Side-chain recognition between a nanobody and a MoaD/ThiS family protein

The starting design was a 122-residue nanobody (VHH) set against a MoaD/ThiS family protein from Chloroflexota. All structures and changes in binding described here were computed, and none was confirmed by measurement.

Target sequence: MEIEVKLYGQLRRYRPEGATGAAHQPFAWPLTAGDTAVSLAQALGIPDGLVNAVAVNGTAVQPDTPLHPGDKVSLFPPSAGGV

Starting nanobody, numbered sequentially rather than by an antibody scheme: EVQLVESGGGVVQPGGSLRLSCAASGFTFSKRPMYWYRQAAGIERELIASIYNDGVTILVDSVKGRFTISRDNSENTMYLQMNSLRAEDTGLYYCAAVIPSEENPSSLYRYWGQGTLVTVSS

The two are predicted to dock like this:
């Protein structure tokens, strides 16, 4: 059971060792039933507060939304505010 | 072959402590993050603690301040120190690792131990 994960911006440093492809490309991640973007971020070692937004299959979701096999999950860091 | 073996579970009264161990073999333990999950009856497994190869740890809010995760890379062993145990902590505790498959190094697989039972009862 797998999901596809894409990390944006500074989150790319948390790409797991052994994932194939370039740092900006998606990678496959093994899914456990009940996983959410919150538990995914923890499993990747992403500190609290560094994930600002989550999209699943192109749609913004709450971070505690359950993930399912085949989901395409994007994690976004905080962006610079407009000044 | 990847193997993960949990131990240290048992029956304890509320407010008590337990220390769980996870003995790992079949991969380079010091280079991989390790995880503790727990599963209460009728509920899916919940990730509760993670420890990275650089020593960084992350614990979920429900166990922060009560549980501590650690590792001993010379013994290929991860630990979970559980203090101030509550009835809600009752469940099966699993260690897990996510590592590349030897047969297909482009794929990451999650490996599980068999689980160790923790029962907190008055």
């Amino acid at each position: 059971m797998e999901i596809e994960v894409k990390l944006y911006g500074q989150l790319r440093r948390y790409r797991p060792e052994g994932a194939t492809g370039a740092a900006h490309q998606p990678f496959a991640w093994p899914l456990t039933a009940g996983d959410t973007a919150v538990s995914l971020a923890q499993a990747l070692g992403i500190p609290d507060g560094l994930v600002n937004a989550v999209a699943v299959n192109g749609t913004a979701v709450q971070p505690d939304t359950p993930l399912h096999p085949g989901d395409k999950v994007s994690l976004f860091p905080p962006s610079a505010g407009g000044v | 072959e990847v193997q993960l073996v949990e131990s240290g579970g048992g029956v304890v009264q509320p407010g008590g402590s337990l220390r769980l161990s996870c003995a790992a073999s079949g991969f380079t333990f010091s280079k991989r993050p390790m995880y503790w999950y727990r599963q209460a009856a009728g509920i899916e497994r919940e990730l509760i603690a993670s420890i990275y190869n650089d020593g960084v740890t992350i614990l979920v809010d429900s166990v922060k301040g009560r549980f501590t995760i650690s590792r001993d890379n010379s013994e290929n062993t991860m630990y979970l120190q559980m203090n101030s145990l509550r009835a809600e902590d009752t469940g099966l505790y699993y260690c897990a690792a996510v590592i590349p498959s030897e047969e297909n190094p482009s794929s990451l697989y999650r490996y599980w131990g068999q689980g160790t039972l923790v029962t907190v009862s008055s």

At the target helix bearing Ser39, Gln42 and Ala43, and the adjoining Gly45, sat the binder's Tyr35 (CDR1), Leu47 (framework), and Ser50, Tyr52 and Ile58 (CDR2). Nearby, binder Lys64 formed a salt bridge with target Asp48. CDR3 laid Val98, Ser106 and Leu108 across the target's Trp29, Pro30 and the loop from Pro16 to Thr20, while binder Arg110 hydrogen-bonded to target Thr32 and the Pro30 backbone. Framework residues Trp112 and Glu44 rested against target Thr32 and Ala33, respectively. Each trial made one mutation in the incumbent, the best design up to that point.

1. The mutation p.Ile58Trp replaced a CDR2 residue that lay against target Gln42 and Gly45 and hydrogen-bonded to Gln42 through its own backbone. Modeling suggested that the binder lost much of its affinity, and the starting design remained the incumbent. No reliable pose emerged, although the indole may have been too bulky for the end of the helix.

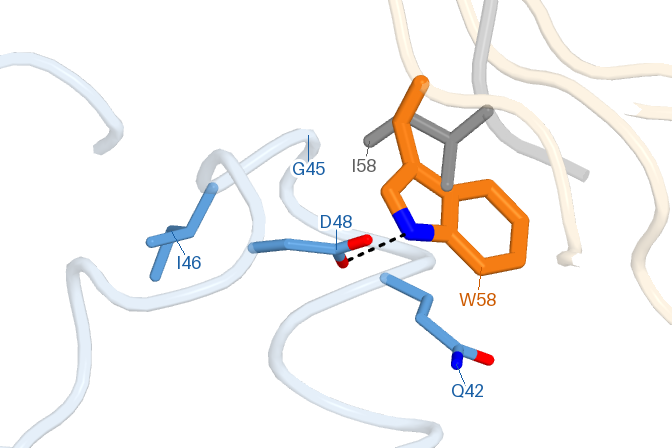
Close-up of p.Ile58Trp, with the old side chain in gray, the new one in orange, and target Gln42, Gly45, Ile46 and Asp48 in blue. These views use one predicted model apiece and draw its polar contacts as dashes; the text goes by what most predictions agree on, which may be fewer bonds.

2. In p.Ser50Met, a CDR2 serine that hydrogen-bonded to target Gln42 became long and nonpolar. The binder bearing it was predicted to engage the target far less tightly than the incumbent, so serine stayed. The variant could not be placed with confidence; crowding and loss of the hydroxyl were both plausible causes.

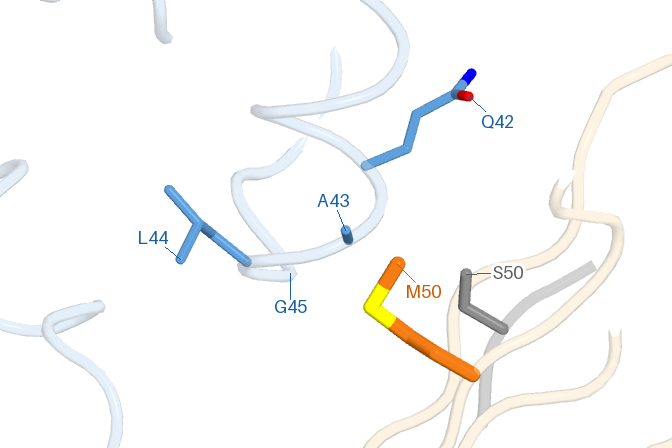
The site of p.Ser50Met beside target Gln42, Ala43, Leu44 and Gly45.

3. The mutation p.Tyr109Phe took the hydroxyl from a CDR3 residue that only grazed target Pro30. Carrying it, the binder was expected to bind much like the incumbent, which was retained. Phenylalanine made the same marginal contact, suggesting that the hydroxyl had contributed little.

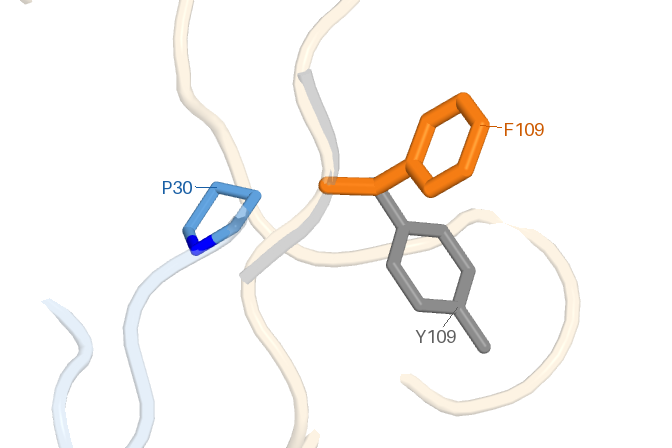
The mutation p.Tyr109Phe shown with target Pro30.

4. Binder Tyr52, in CDR2, leaned on target Gly45 and hydrogen-bonded to its backbone. When the binder was modified through p.Tyr52Val, its predicted affinity fell, and the mutation was dropped. The new contacts were uncertain, but valine probably lacked the reach of the ring.

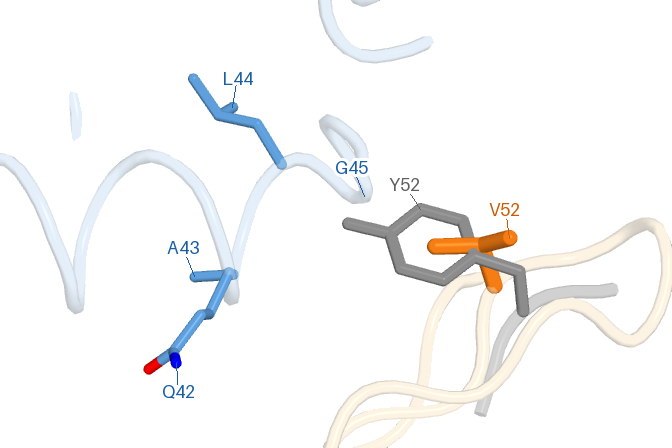
View of p.Tyr52Val with target residues Gln42 through Gly45.

5. With p.Ile58His, a polar ring replaced the isoleucine resting on target Gln42 and Gly45. The computed verdict was a probable large impairment, and the incumbent stood. No dependable complex was obtained; a flat imidazole may have been a poor substitute for a branched hydrocarbon.

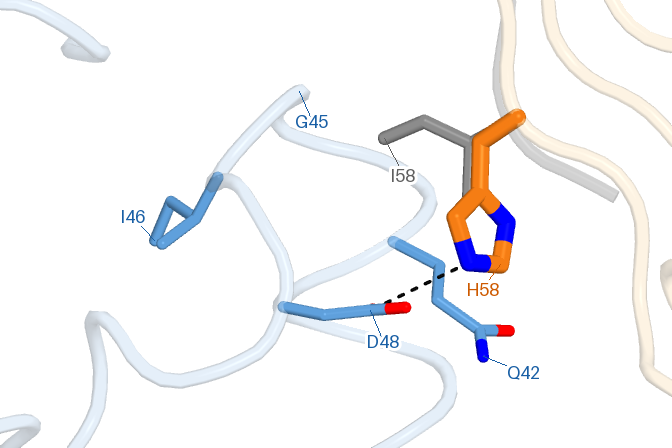
Close-up of p.Ile58His near target Gln42, Gly45, Ile46 and Asp48.

6. The mutation p.Ile58Leu put an isomer in place of the same isoleucine, against target Gln42 and Gly45. Predicted affinity turned out far lower, and isoleucine was kept. The pose was unresolved, but leucine preserved size and hydrophobicity, so shape was the likely issue. Isoleucine's branch at the beta carbon, which generally suits extended backbone, may have mattered.

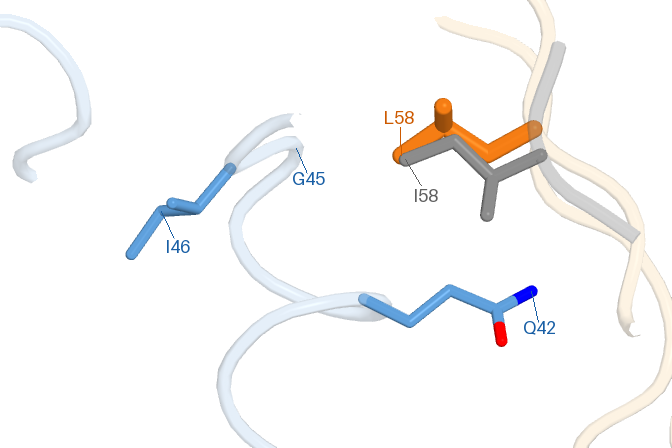
The site of p.Ile58Leu with target Gln42, Gly45 and Ile46.

7. In p.Ile58Asn, a small amide replaced the hydrocarbon touching target Gln42 and Gly45. Modeling suggested a large loss of affinity, leaving the incumbent in place. No trustworthy arrangement was found; asparagine presumably supplied neither the shape nor the nonpolar surface of isoleucine.

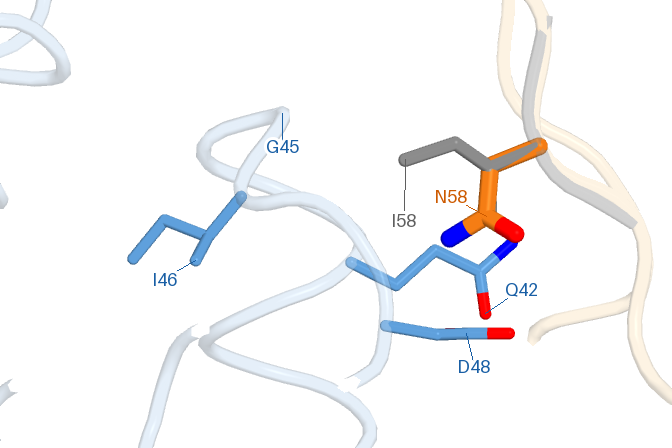
The p.Ile58Asn variant laid onto the earlier design's pose, with target Gln42, Gly45, Ile46 and Asp48.

8. The mutation p.Ile58Tyr introduced a phenol where isoleucine met target Gln42 and Gly45. This binder was predicted to engage the target far less tightly than the incumbent and was set aside. Its contacts could not be established, but the result again pointed to a need for isoleucine's particular shape.

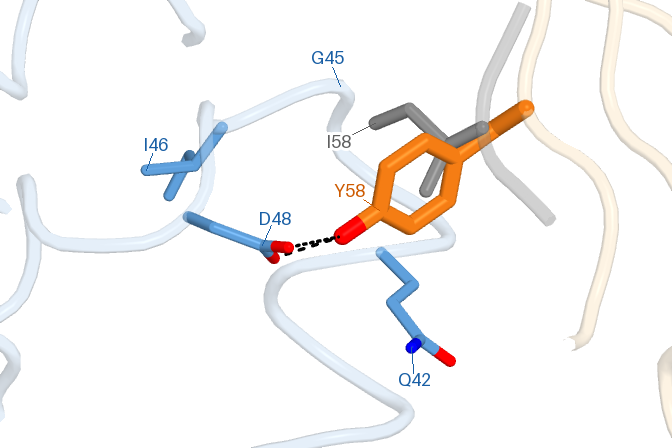
View of p.Ile58Tyr beside target Gln42, Gly45, Ile46 and Asp48.

9. In CDR3, p.Pro100Ala replaced a proline that brushed target Glu17 and Gly18. Carrying alanine, the binder was expected to bind worse than the incumbent, so proline stayed. There was no secure pose, and such faint original contacts did not explain the loss. The proline ring may have helped hold the loop in shape.

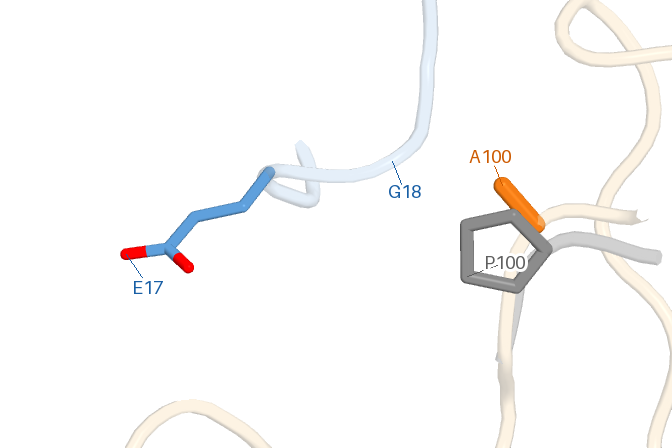
Close-up of p.Pro100Ala with target Glu17 and Gly18.

10. Binder Tyr35, in CDR1, sat against target Ala43 and hydrogen-bonded to its backbone. Upon p.Tyr35Phe, computed affinity fell sharply, and tyrosine was retained. Although the variant's placement was uncertain, only the hydroxyl had been removed, which implicated its hydrogen bond as an anchor near the end of the helix.

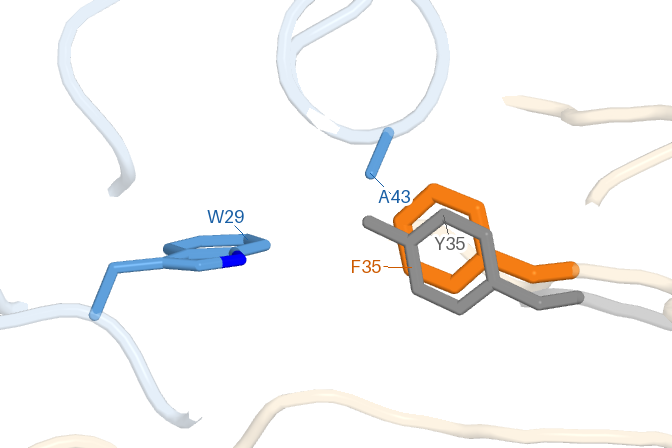
The mutation p.Tyr35Phe shown with target Trp29 and Ala43.

11. The mutation p.Arg32His shortened a CDR1 residue in slight contact with target Glu17. The prediction was a probable severe impairment, and the incumbent was unchanged. No convincing pose resulted. Histidine, usually neutral, may have given up attraction to the glutamate without supplying enough contact in return.

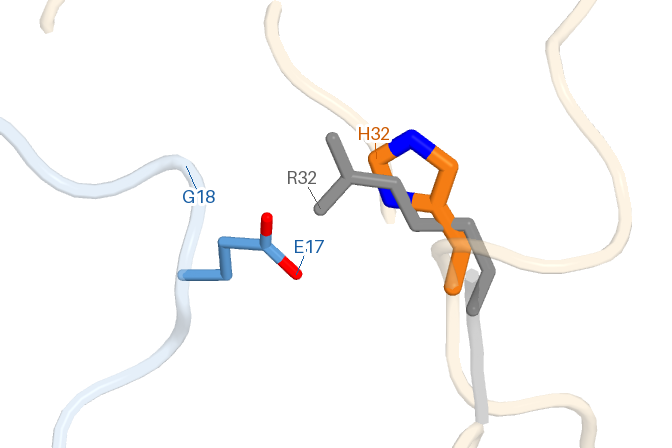
The site of p.Arg32His near target Glu17 and Gly18.

12. In p.Leu108Tyr, a ring replaced the CDR3 leucine nestled against target Pro16, Gly18 and Trp29. Predicted affinity turned out essentially unchanged, and leucine was kept. Tyrosine hydrogen-bonded to the backbones of target Pro16 and Ala19 and lay against those residues, Trp29 and Pro30. Binder Pro105 gained contact with target Thr20, while binder Leu47 lost target Ser39. The cost of stripping water from polar groups may have offset the new bonds.

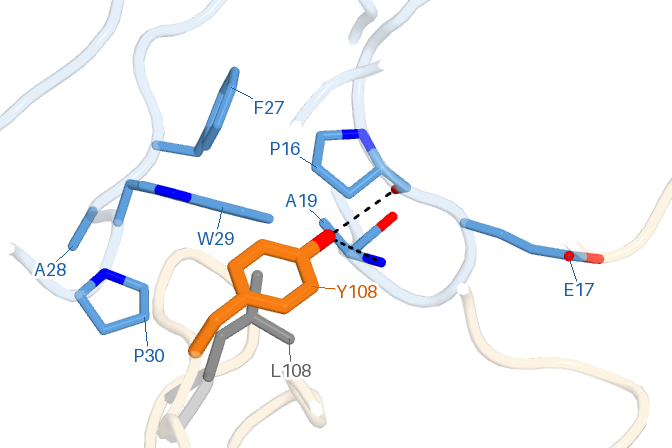
View of p.Leu108Tyr among target residues including Pro16, Ala19, Trp29 and Pro30.

13. The mutation p.Ser106Asn enlarged a CDR3 residue resting on target Thr20. Modeling suggested that the binder roughly retained its affinity, and the mutation was not adopted. Asparagine kept the contact and added a hydrogen bond to Thr20, while binder Leu47 parted from target Ser39. The new bond may merely have replaced one to water.

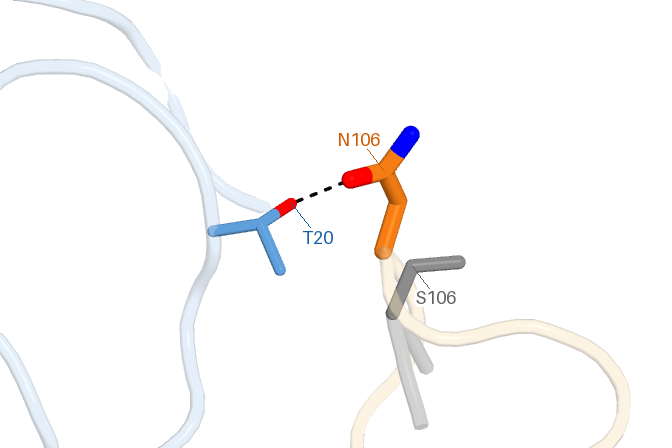
Close-up of p.Ser106Asn with target Thr20.

14. In p.Tyr52Phe, the hydroxyl was removed from the CDR2 tyrosine that touched target Gly45 and hydrogen-bonded to its backbone. The binder bearing it was predicted to engage the target far more tightly, and it became the incumbent. The ring now covered target Ala43 and Leu44 as well as Gly45. Binder Leu47 lost contact with target Ser39, and binder Ser50 and the Ile58 backbone lost their earlier hydrogen bonds to target Gln42. Closer seating of a nonpolar ring apparently outweighed those losses.

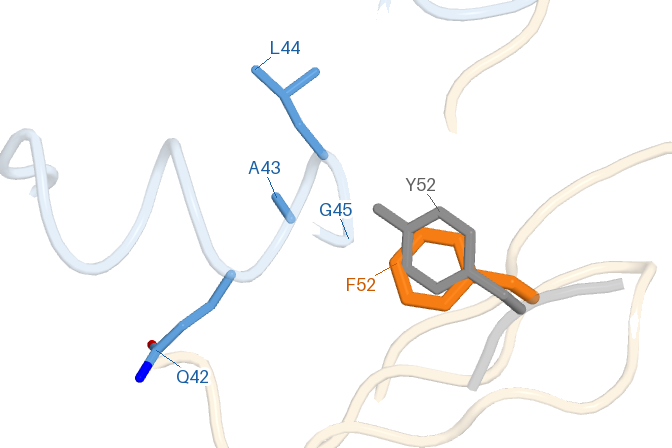
The site of p.Tyr52Phe beside target Gln42, Ala43, Leu44 and Gly45.

15. The mutation p.Tyr109Lys put a flexible, positive side chain at the CDR3 position skimming target Pro30. Carrying it, the binder was expected to bind better than the incumbent, and Lys109 went forward with Phe52. Lysine also scarcely reached Pro30, so contacts did not explain the gain. Since phenylalanine had made little difference here, added charge or removal of the ring may have helped.

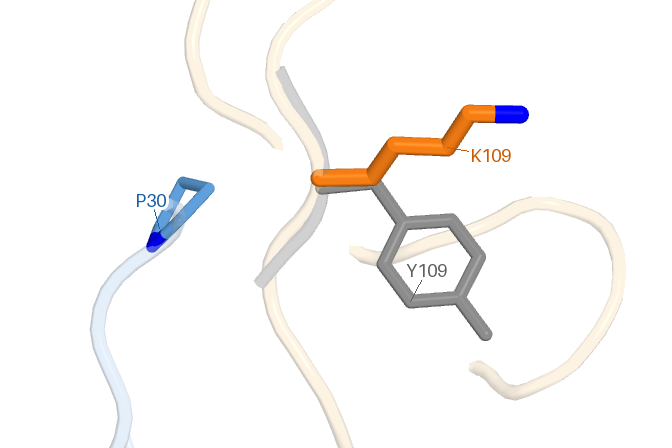
The mutation p.Tyr109Lys shown with target Pro30.

16. Binder Phe52 spanned target Ala43, Leu44 and Gly45. When the binder was modified through p.Phe52Leu, its computed affinity fell steeply, and phenylalanine stayed. Leucine reached only Gly45. Together with the valine trial, this suggested that hydrophobicity was insufficient without the breadth of a ring.

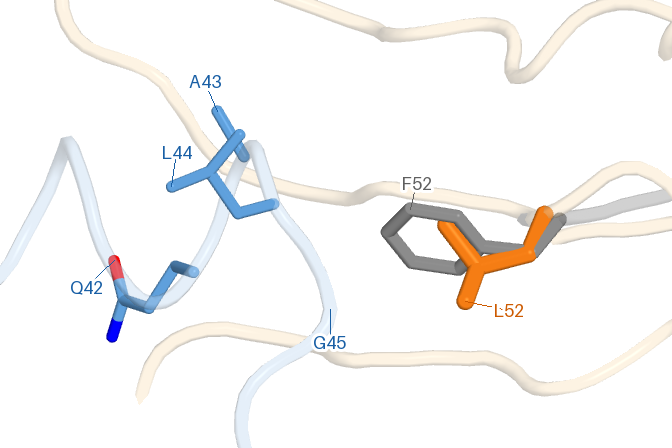
View of p.Phe52Leu with target residues Gln42 through Gly45.

17. The mutation p.Arg32Tyr replaced the CDR1 arginine, which in this incumbent hydrogen-bonded to the backbone of target Glu17. The computed verdict was a probable improvement, and the variant became the incumbent. Tyrosine exchanged that bond for packing against Glu17, and binder Lys31 came into contact with the same residue. Positive charge at position 32 thus seemed dispensable when the side chain offered enough surface, which the smaller histidine, tried in an earlier background, may not have done.

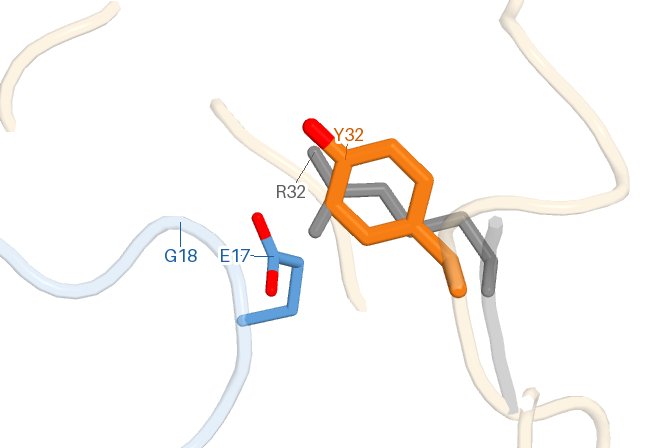
Close-up of p.Arg32Tyr with target Glu17 and Gly18.

18. In p.Phe52Tyr, the hydroxyl returned to the ring lying across target Ala43, Leu44 and Gly45. Predicted affinity turned out lower, and the incumbent stood. Tyrosine hydrogen-bonded to the backbone of target Gln42, and binder Ser50 and Ile58 regained their bonds to that residue, but the ring rested on Gly45 alone. Once more, broad packing appeared to be worth more here than hydrogen bonding.

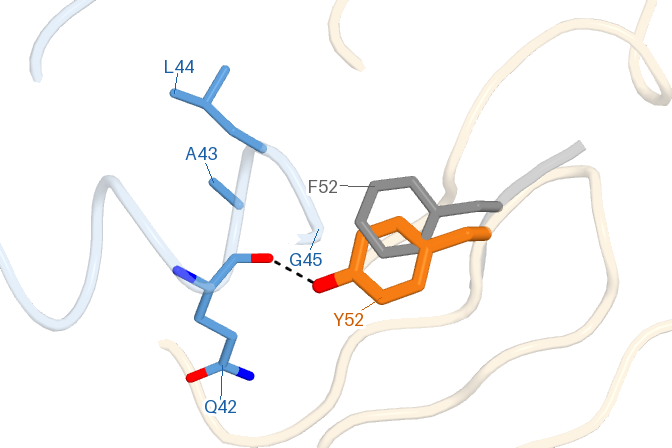
The site of p.Phe52Tyr beside target Gln42, Ala43, Leu44 and Gly45.

The best design overall carried p.Arg32Tyr/p.Tyr52Phe/p.Tyr109Lys. It was predicted to bind far better than the starting design, and its interface was modeled with confidence.

Final sequence: EVQLVESGGGVVQPGGSLRLSCAASGFTFSKYPMYWYRQAAGIERELIASIFNDGVTILVDSVKGRFTISRDNSENTMYLQMNSLRAEDTGLYYCAAVIPSEENPSSLKRYWGQGTLVTVSS

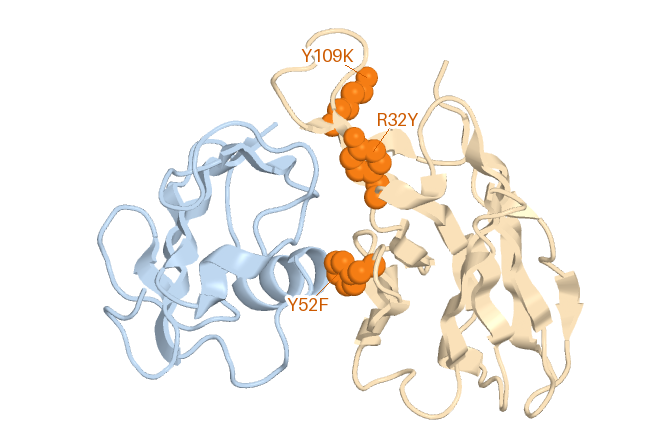
The whole final complex, with the target in pale blue, the binder in pale orange, and the side chains of p.Arg32Tyr/p.Tyr52Phe/p.Tyr109Lys as orange spheres.

The predictions favored a binder closely fitted to the target's Gln42 through Gly45. That fit called for a plain aromatic ring at binder position 52, isoleucine at 58, a small serine at 50, and a tyrosine at 35 able to bond to the backbone of target Ala43. Elsewhere, they favored tyrosine at 32 against target Glu17, proline at 100, and lysine at the peripheral position 109. Binder Val98, Leu108 and Arg110 covered the target's Trp29 and Pro30, and binder Lys64 paired with target Asp48. Of these, only position 108 was varied, and it tolerated tyrosine.

The predictions disfavored every replacement tried at 58, even leucine, along with aliphatic residues or tyrosine at 52, methionine at 50, phenylalanine at 35, histidine at 32 and alanine at 100. Added hydrogen bonds at 106 and 108 brought no predicted gain. Each polar group had to be judged in its setting: the models favored keeping the hydroxyl at 35 and omitting it at 52, where the bare ring could lie across the end of the helix.